# Mutating a minibinder against a bacterial helix-turn-helix protein

The starting design is a 70-residue helical minibinder that sits against the helices and neighboring strand of a bacterial helix-turn-helix domain-containing protein. All structures and binding outcomes here are predicted, not measured.

Target sequence: MTEHTQNTIQTKKALTVNEASEYTGIGRNNLRKLITWQKIPVIRIGNKILIRSEVLDQFLKKNEGHNLKNKYEVIAV

Starting design: MSVEEKVALFKRAIFETDDDDEVARVAARLARENGVSAEEFRRFIEEARENGLVAEEMIEIYRLALRELQ

Backbone model:
Amino acid sequence: MTEHTQNTIQTKKALTVNEASEYTGIGRNNLRKLITWQKIPVIRIGNKILIRSEVLDQFLKKNEGHNLKNKYEVIAV
Amino acid sequence: MSVEEKVALFKRAIFETDDDDEVARVAARLARENGVSAEEFRRFIEEARENGLVAEEMIEIYRLALRELQ
Repeated sequence: MTEHTQNTIQTKKALTVNEASEYTGIGRNNLRKLITWQKIPVIRIGNKILIRSEVLDQFLKKNEGHNLKNKYEVIAV
Repeated sequence: MSVEEKVALFKRAIFETDDDDEVARVAARLARENGVSAEEFRRFIEEARENGLVAEEMIEIYRLALRELQ
């Protein structure tokens, strides 16, 4: 069975943290750490956080081979 | 303890665990360890929400933590 989200997802331009987690496979808490560490740029609308799908694509590509749980291995985008 | 100090304290729950489901339990533990009652925690959630001091998703996590304290 293919993953449900892959079968129905059209590219969404701006994602919540939950949506970004589903999109990338990175745990929600790990994404929160990455944002706090300023490794992933975000759009803030008041206290709402959105992450562009293109930014997530660049982040994953740039960090191939790096342990995303280790702050000093993560390359910021 | 000011609301800003509570924001910093409870944000530590993110850094004390790698487990998404555990963050609420850690926040509740931090409240207990620092003498923050359930009533005080409830007021913290409302004040943080009203003043935009924490991300929206963290408000839901803190509400789960409040249930743990009650």

On the binder's first helix, K11, I14 and F15 lie against target R32, K33, T36 and W37. Binder D18 and D20 form salt bridges with target K33, K69 and R28. Around the start of the fourth helix, binder A55 rests on target I49, binder E56 pairs its backbone with target N47, and binder E57 forms a salt bridge with target R32. This design is the first baseline.

## F15W

F15W is predicted to weaken binding. In helix 1, F15 lies against target K33, T36 and W37, whereas the mutant cannot be placed reliably on the target. The contacts do not explain why the larger ring fares worse.

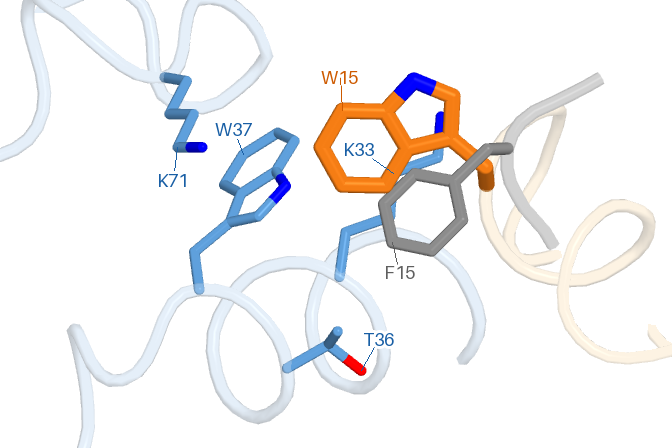
F15W, overlaid on the baseline pose near target K33, T36 and W37, with the old side chain gray, the new one orange and target residues blue. Each close-up shows one of several predicted models, with close polar atoms joined by dashes; the text follows the consensus of the predictions, so the two can differ.

## I14D, F15L and E57D

Together, I14D, F15L and E57D are computed to be unfavorable. No dependable pose emerges. Aspartate puts a charge where I14 met target R32 and K33, leucine removes a ring beside target W37, and the shorter acid may not reach R32. Any of these could contribute.

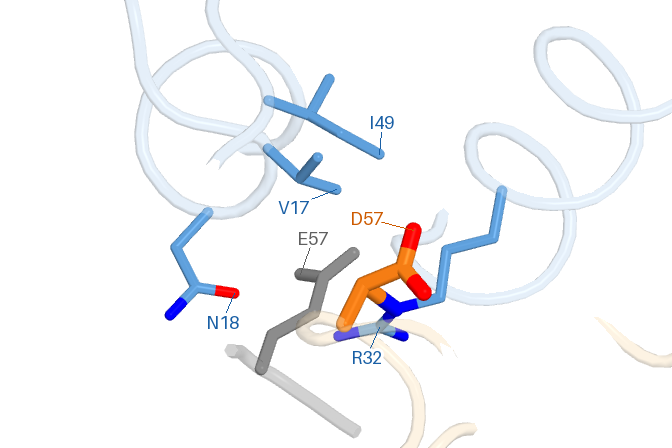
E57D beside target V17, N18, R32 and I49.

## I14Y and E56A

Predicted affinity falls with I14Y and E56A. The mutant brings a phenol next to target N29 and R32 and trims the side chain lying along target N47 and K48. Its placement is uncertain, and the two effects cannot be separated.

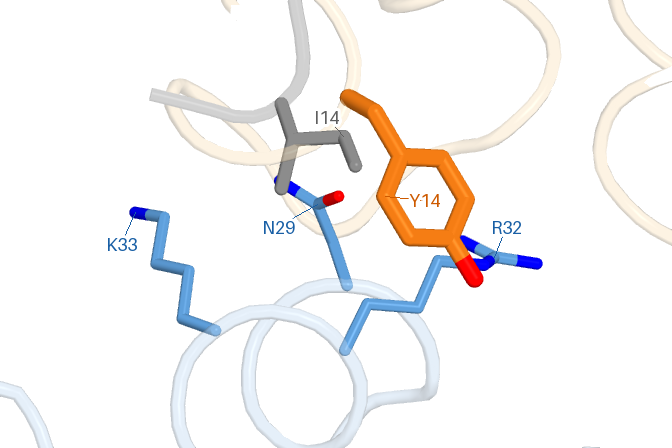
I14Y, overlaid on the baseline pose near target N29, R32 and K33.

## D18W and I61K

D18W with I61K is expected to reduce affinity. The loop gives up the acid that paired with target K33 and K69, while helix 4 gains a positive charge near target R32. Both plausibly suit this basic surface poorly, though there is no reliable pose to check.

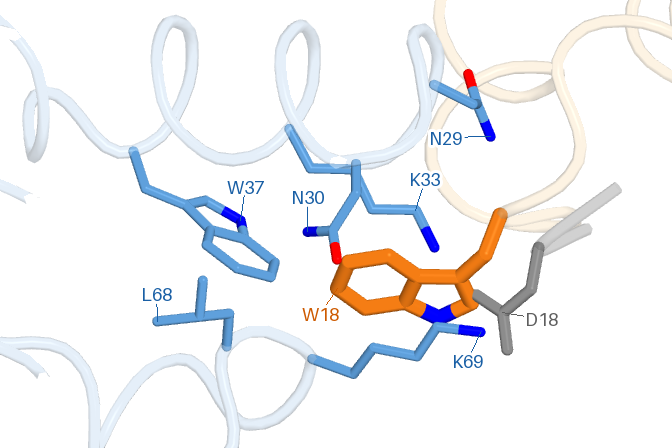
D18W, overlaid on the baseline pose near target N29, N30, K33 and K69.

## G52F, A55E and E57Q

G52F, A55E and E57Q are predicted to strengthen binding greatly. In the loop before helix 4, G52 only grazed target N47, but F52 lays a ring on target G46. E55 keeps the contact with target I49 and takes over the salt bridge to target R32 from position 57. Q57 instead hydrogen-bonds to target T16 and the backbone of target N18, and binder M58 settles against R32. All three mutations enter the baseline.

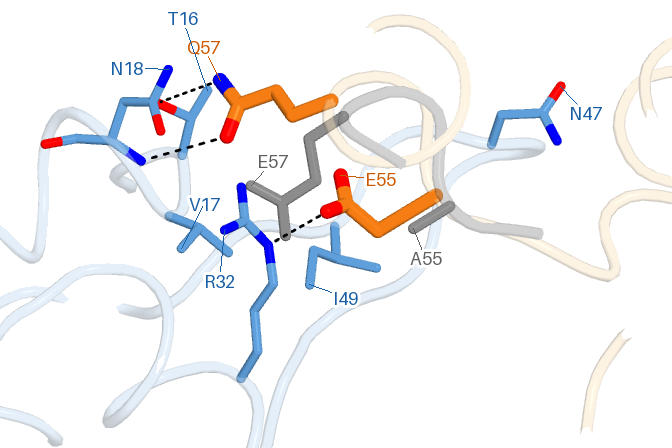
E57Q and A55E among target T16, N18, R32 and I49.

## I14W

Predicted affinity rises with I14W. The tryptophan still lies against target N29 and R32, although the backbone hydrogen bond to N29 goes. Its broad ring may cover these side chains better than isoleucine does. Nearby, binder D18 trades its salt bridge with target K33 for contacts with target G27 and R28, and binder K11 pulls away from target T36. W14 is carried forward.

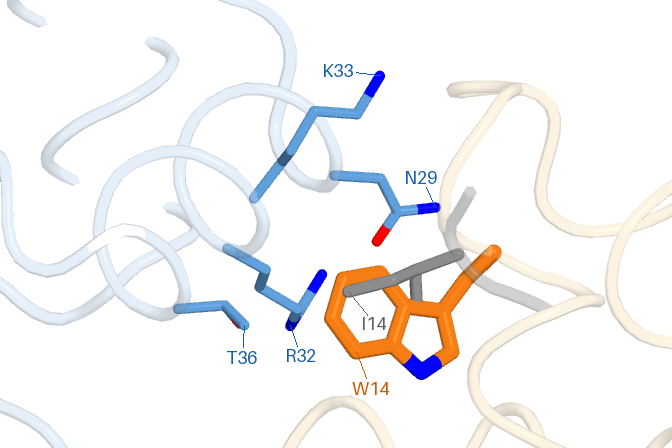
I14W beside target N29, R32, K33 and T36.

## Q57M

Q57M is computed to be unfavorable. Glutamine hydrogen-bonds to the backbone of target N18, while methionine only brushes target R32. Losing the polar side-chain tip is the likely cost, and new backbone hydrogen bonds from binder R49 and V54 to target N47 do not compensate.

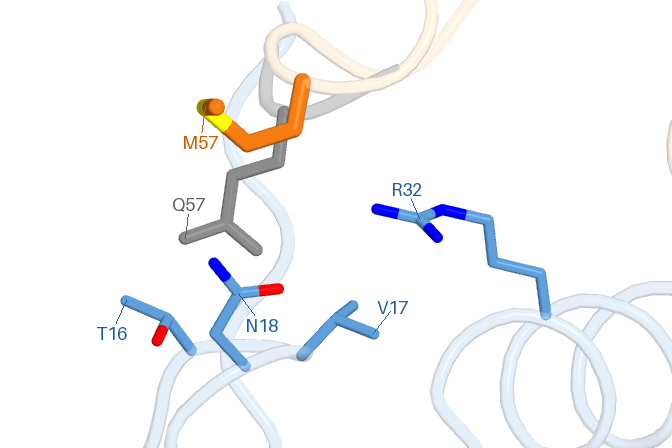
Q57M near target T16, V17, N18 and R32.

## F15W and D18N

F15W paired with D18N is expected to enhance affinity. W15 retains the contacts with target K33 and W37 and also reaches T36. Binder N18 preserves aspartate's hydrogen bonds to the backbone of target R28, N29 and N30, suggesting that these need no charge. F15W alone was unfavorable in the starting design, so either the context now suits it or D18N supplies the gain. Both join the baseline.

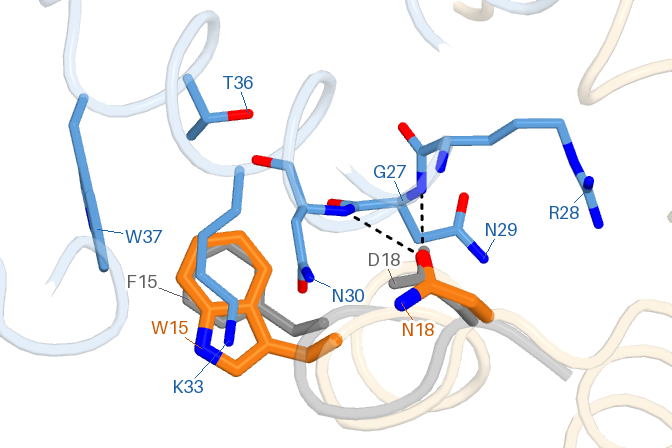
D18N and F15W along target R28, N29, N30, K33, T36 and W37.

## W14N, E16Q and N18L

Predicted affinity falls sharply with W14N, E16Q and N18L. No convincing complex forms. Binder E16 hardly contacted the target, so the likelier causes are the loss of the ring over target N29 and R32, and a leucine side chain that cannot hydrogen-bond to the target backbone.

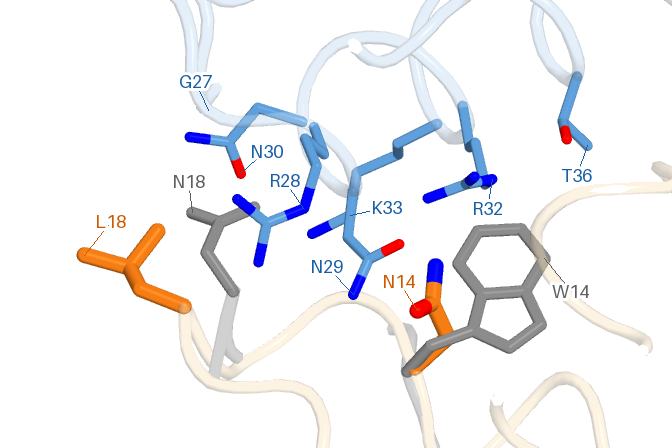
N18L and W14N, overlaid on the baseline pose near target R28, N29, N30 and R32.

## F52L, E55D and E56K

The combination of F52L, E55D and E56K is predicted to weaken binding. L52 shifts off target G46 to touch R44, N47 and I49. D55 keeps the salt bridge with target R32 but no longer reaches I49, and K56 finds no lasting partner. Binder Q57 also loses its hydrogen bonds to target T16 and N18, so the cost may be spread across this patch.

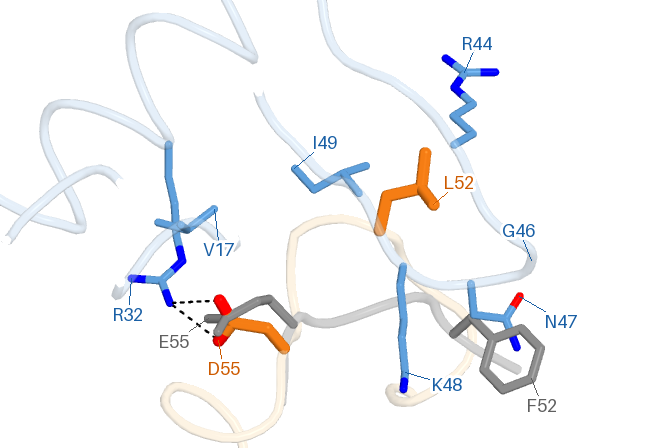
F52L and E55D near target R32, R44, N47 and I49, with the baseline binder overlaid on the mutant pose.

## Q57T and M58A

Q57T with M58A is computed to be strongly unfavorable. Both shorten helix 4 side chains, and the pose becomes uncertain. Threonine may be too short to bond with target T16 and N18, while alanine probably cannot replace methionine against target R32.

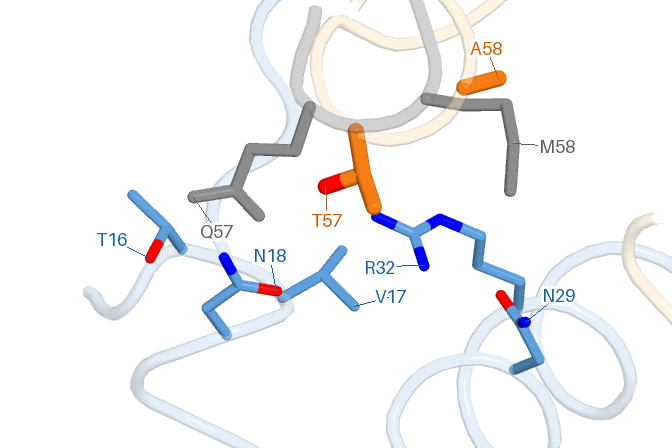
Q57T and M58A, overlaid on the baseline pose near target T16, N18 and R32.

## E55H and E56H

E55H and E56H are expected to reduce affinity substantially. The mutant has no well-defined placement. Largely neutral histidines are probably poor substitutes for one acid that pairs with target R32 and another that lies beside target K48.

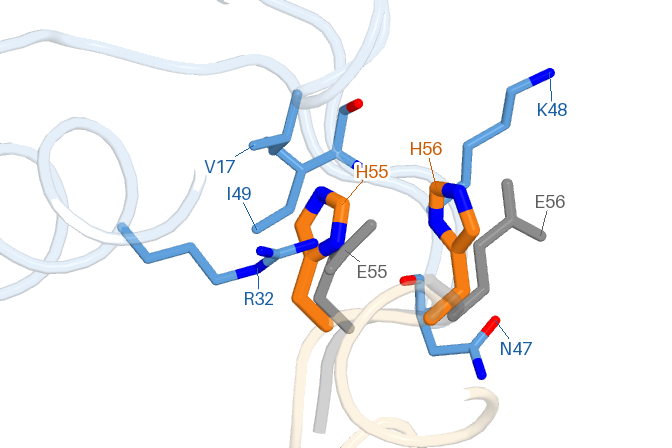
E55H and E56H, overlaid on the baseline pose near target R32, N47, K48 and I49.

## F52G

The reversion F52G is predicted to weaken binding greatly. Packing against target G46 and N47 dwindles to a faint touch on N47. This single mutation isolates the phenylalanine as important, probably because its flat ring covers backbone left exposed at the target's glycine.

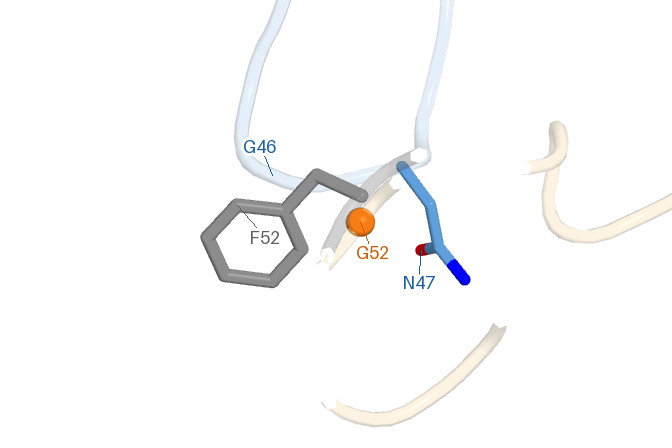
F52G beside target G46 and N47.

## K11E and Q57R

With K11E and Q57R, predicted affinity falls steeply. No trustworthy pose remains. Binder K11 only skimmed target T36, which makes R57 the likelier cause: it replaces the amide bonded to target T16 and N18 with a long cation near target R28 and R32.

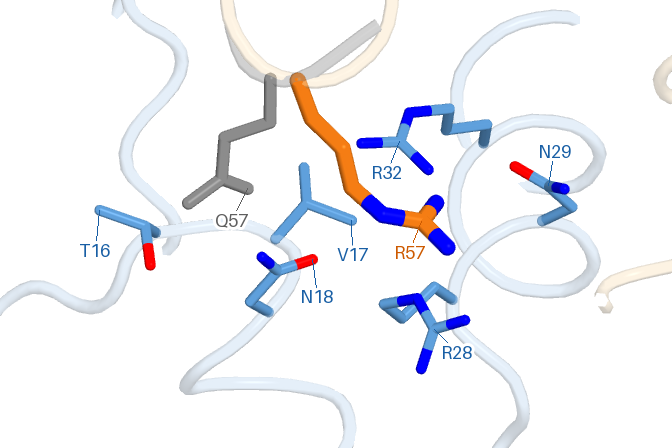
Q57R, overlaid on the baseline pose near target T16, N18, R28 and R32.

## Q57E

Q57E leaves predicted affinity essentially unchanged. Glutamate keeps the hydrogen bonds to target T16 and the target N18 backbone, adding another to that asparagine and a salt bridge with target R32. The cost of desolvating a charge may offset these additions. The baseline retains Q57.

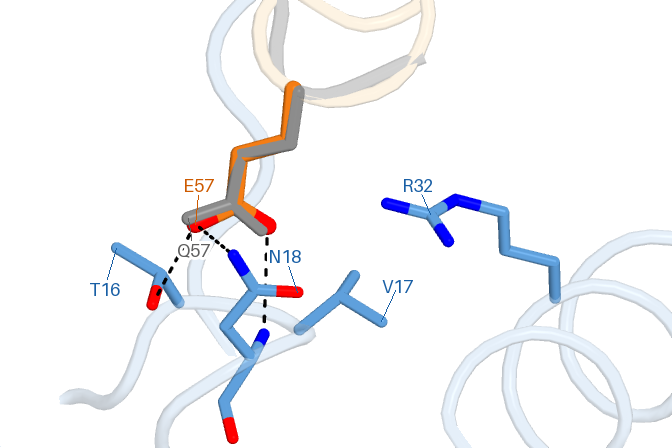
Q57E near target T16, V17, N18 and R32.

## R49L, F52Y and Q57M

R49L, F52Y and Q57M together are computed to be highly unfavorable. The mutant cannot be positioned with confidence. Q57M was already costly alone. Adding a hydroxyl to the ring on target G46, or replacing the helix 3 arginine near target N47, may compound the loss.

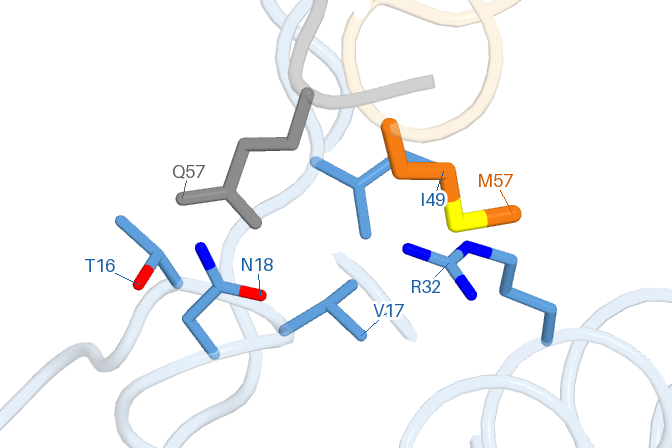
Q57M near target T16, N18, R32 and I49.

## The final design and what the target wants

The best design is the baseline reached with F15W and D18N. It carries I14W, F15W, D18N, G52F, A55E and E57Q, has a confidently modelled interface, and is predicted to bind far more strongly than the start.

Final sequence: MSVEEKVALFKRAWWETNDDDEVARVAARLARENGVSAEEFRRFIEEARENFLVEEQMIEIYRLALRELQ

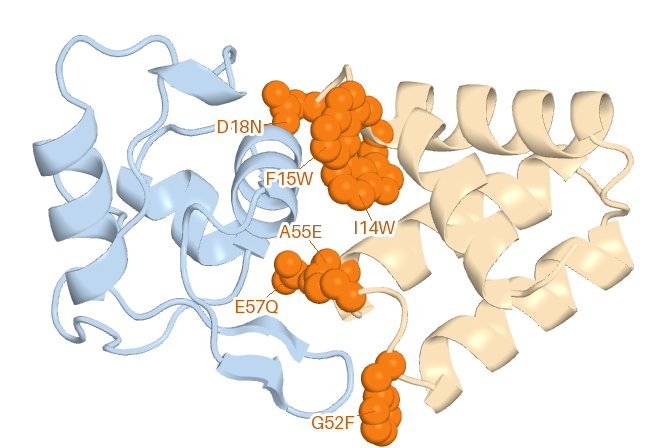
The final complex, with the target pale blue, the binder pale orange and side chains that differ from the start as orange spheres.

The predictions favor two binder patches that each combine aromatic packing with polar contacts. In the first, W14 covers target N29 and R32, W15 lies on target K33, T36 and W37, and asparagine or aspartate at binder position 18 bonds to the backbone of target R28 through N30. Support for W15 comes only from the later background, together with D18N.

In the second, F52 covers target G46 and N47, E55 and M58 engage target R32, and E56 pairs its backbone with target N47. Position 57 favors glutamine or glutamate, both long and polar enough to hydrogen-bond with target T16 and N18.

The clearest things to avoid are glycine at 52 and methionine at 57. With less certainty, because the mutations came in groups, the predictions also disfavor small polar residues at 14, hydrophobic ones at 18, replacing the glutamates at 55 and 56, shortening 57 and 58, and adding positive charge opposite this basic surface.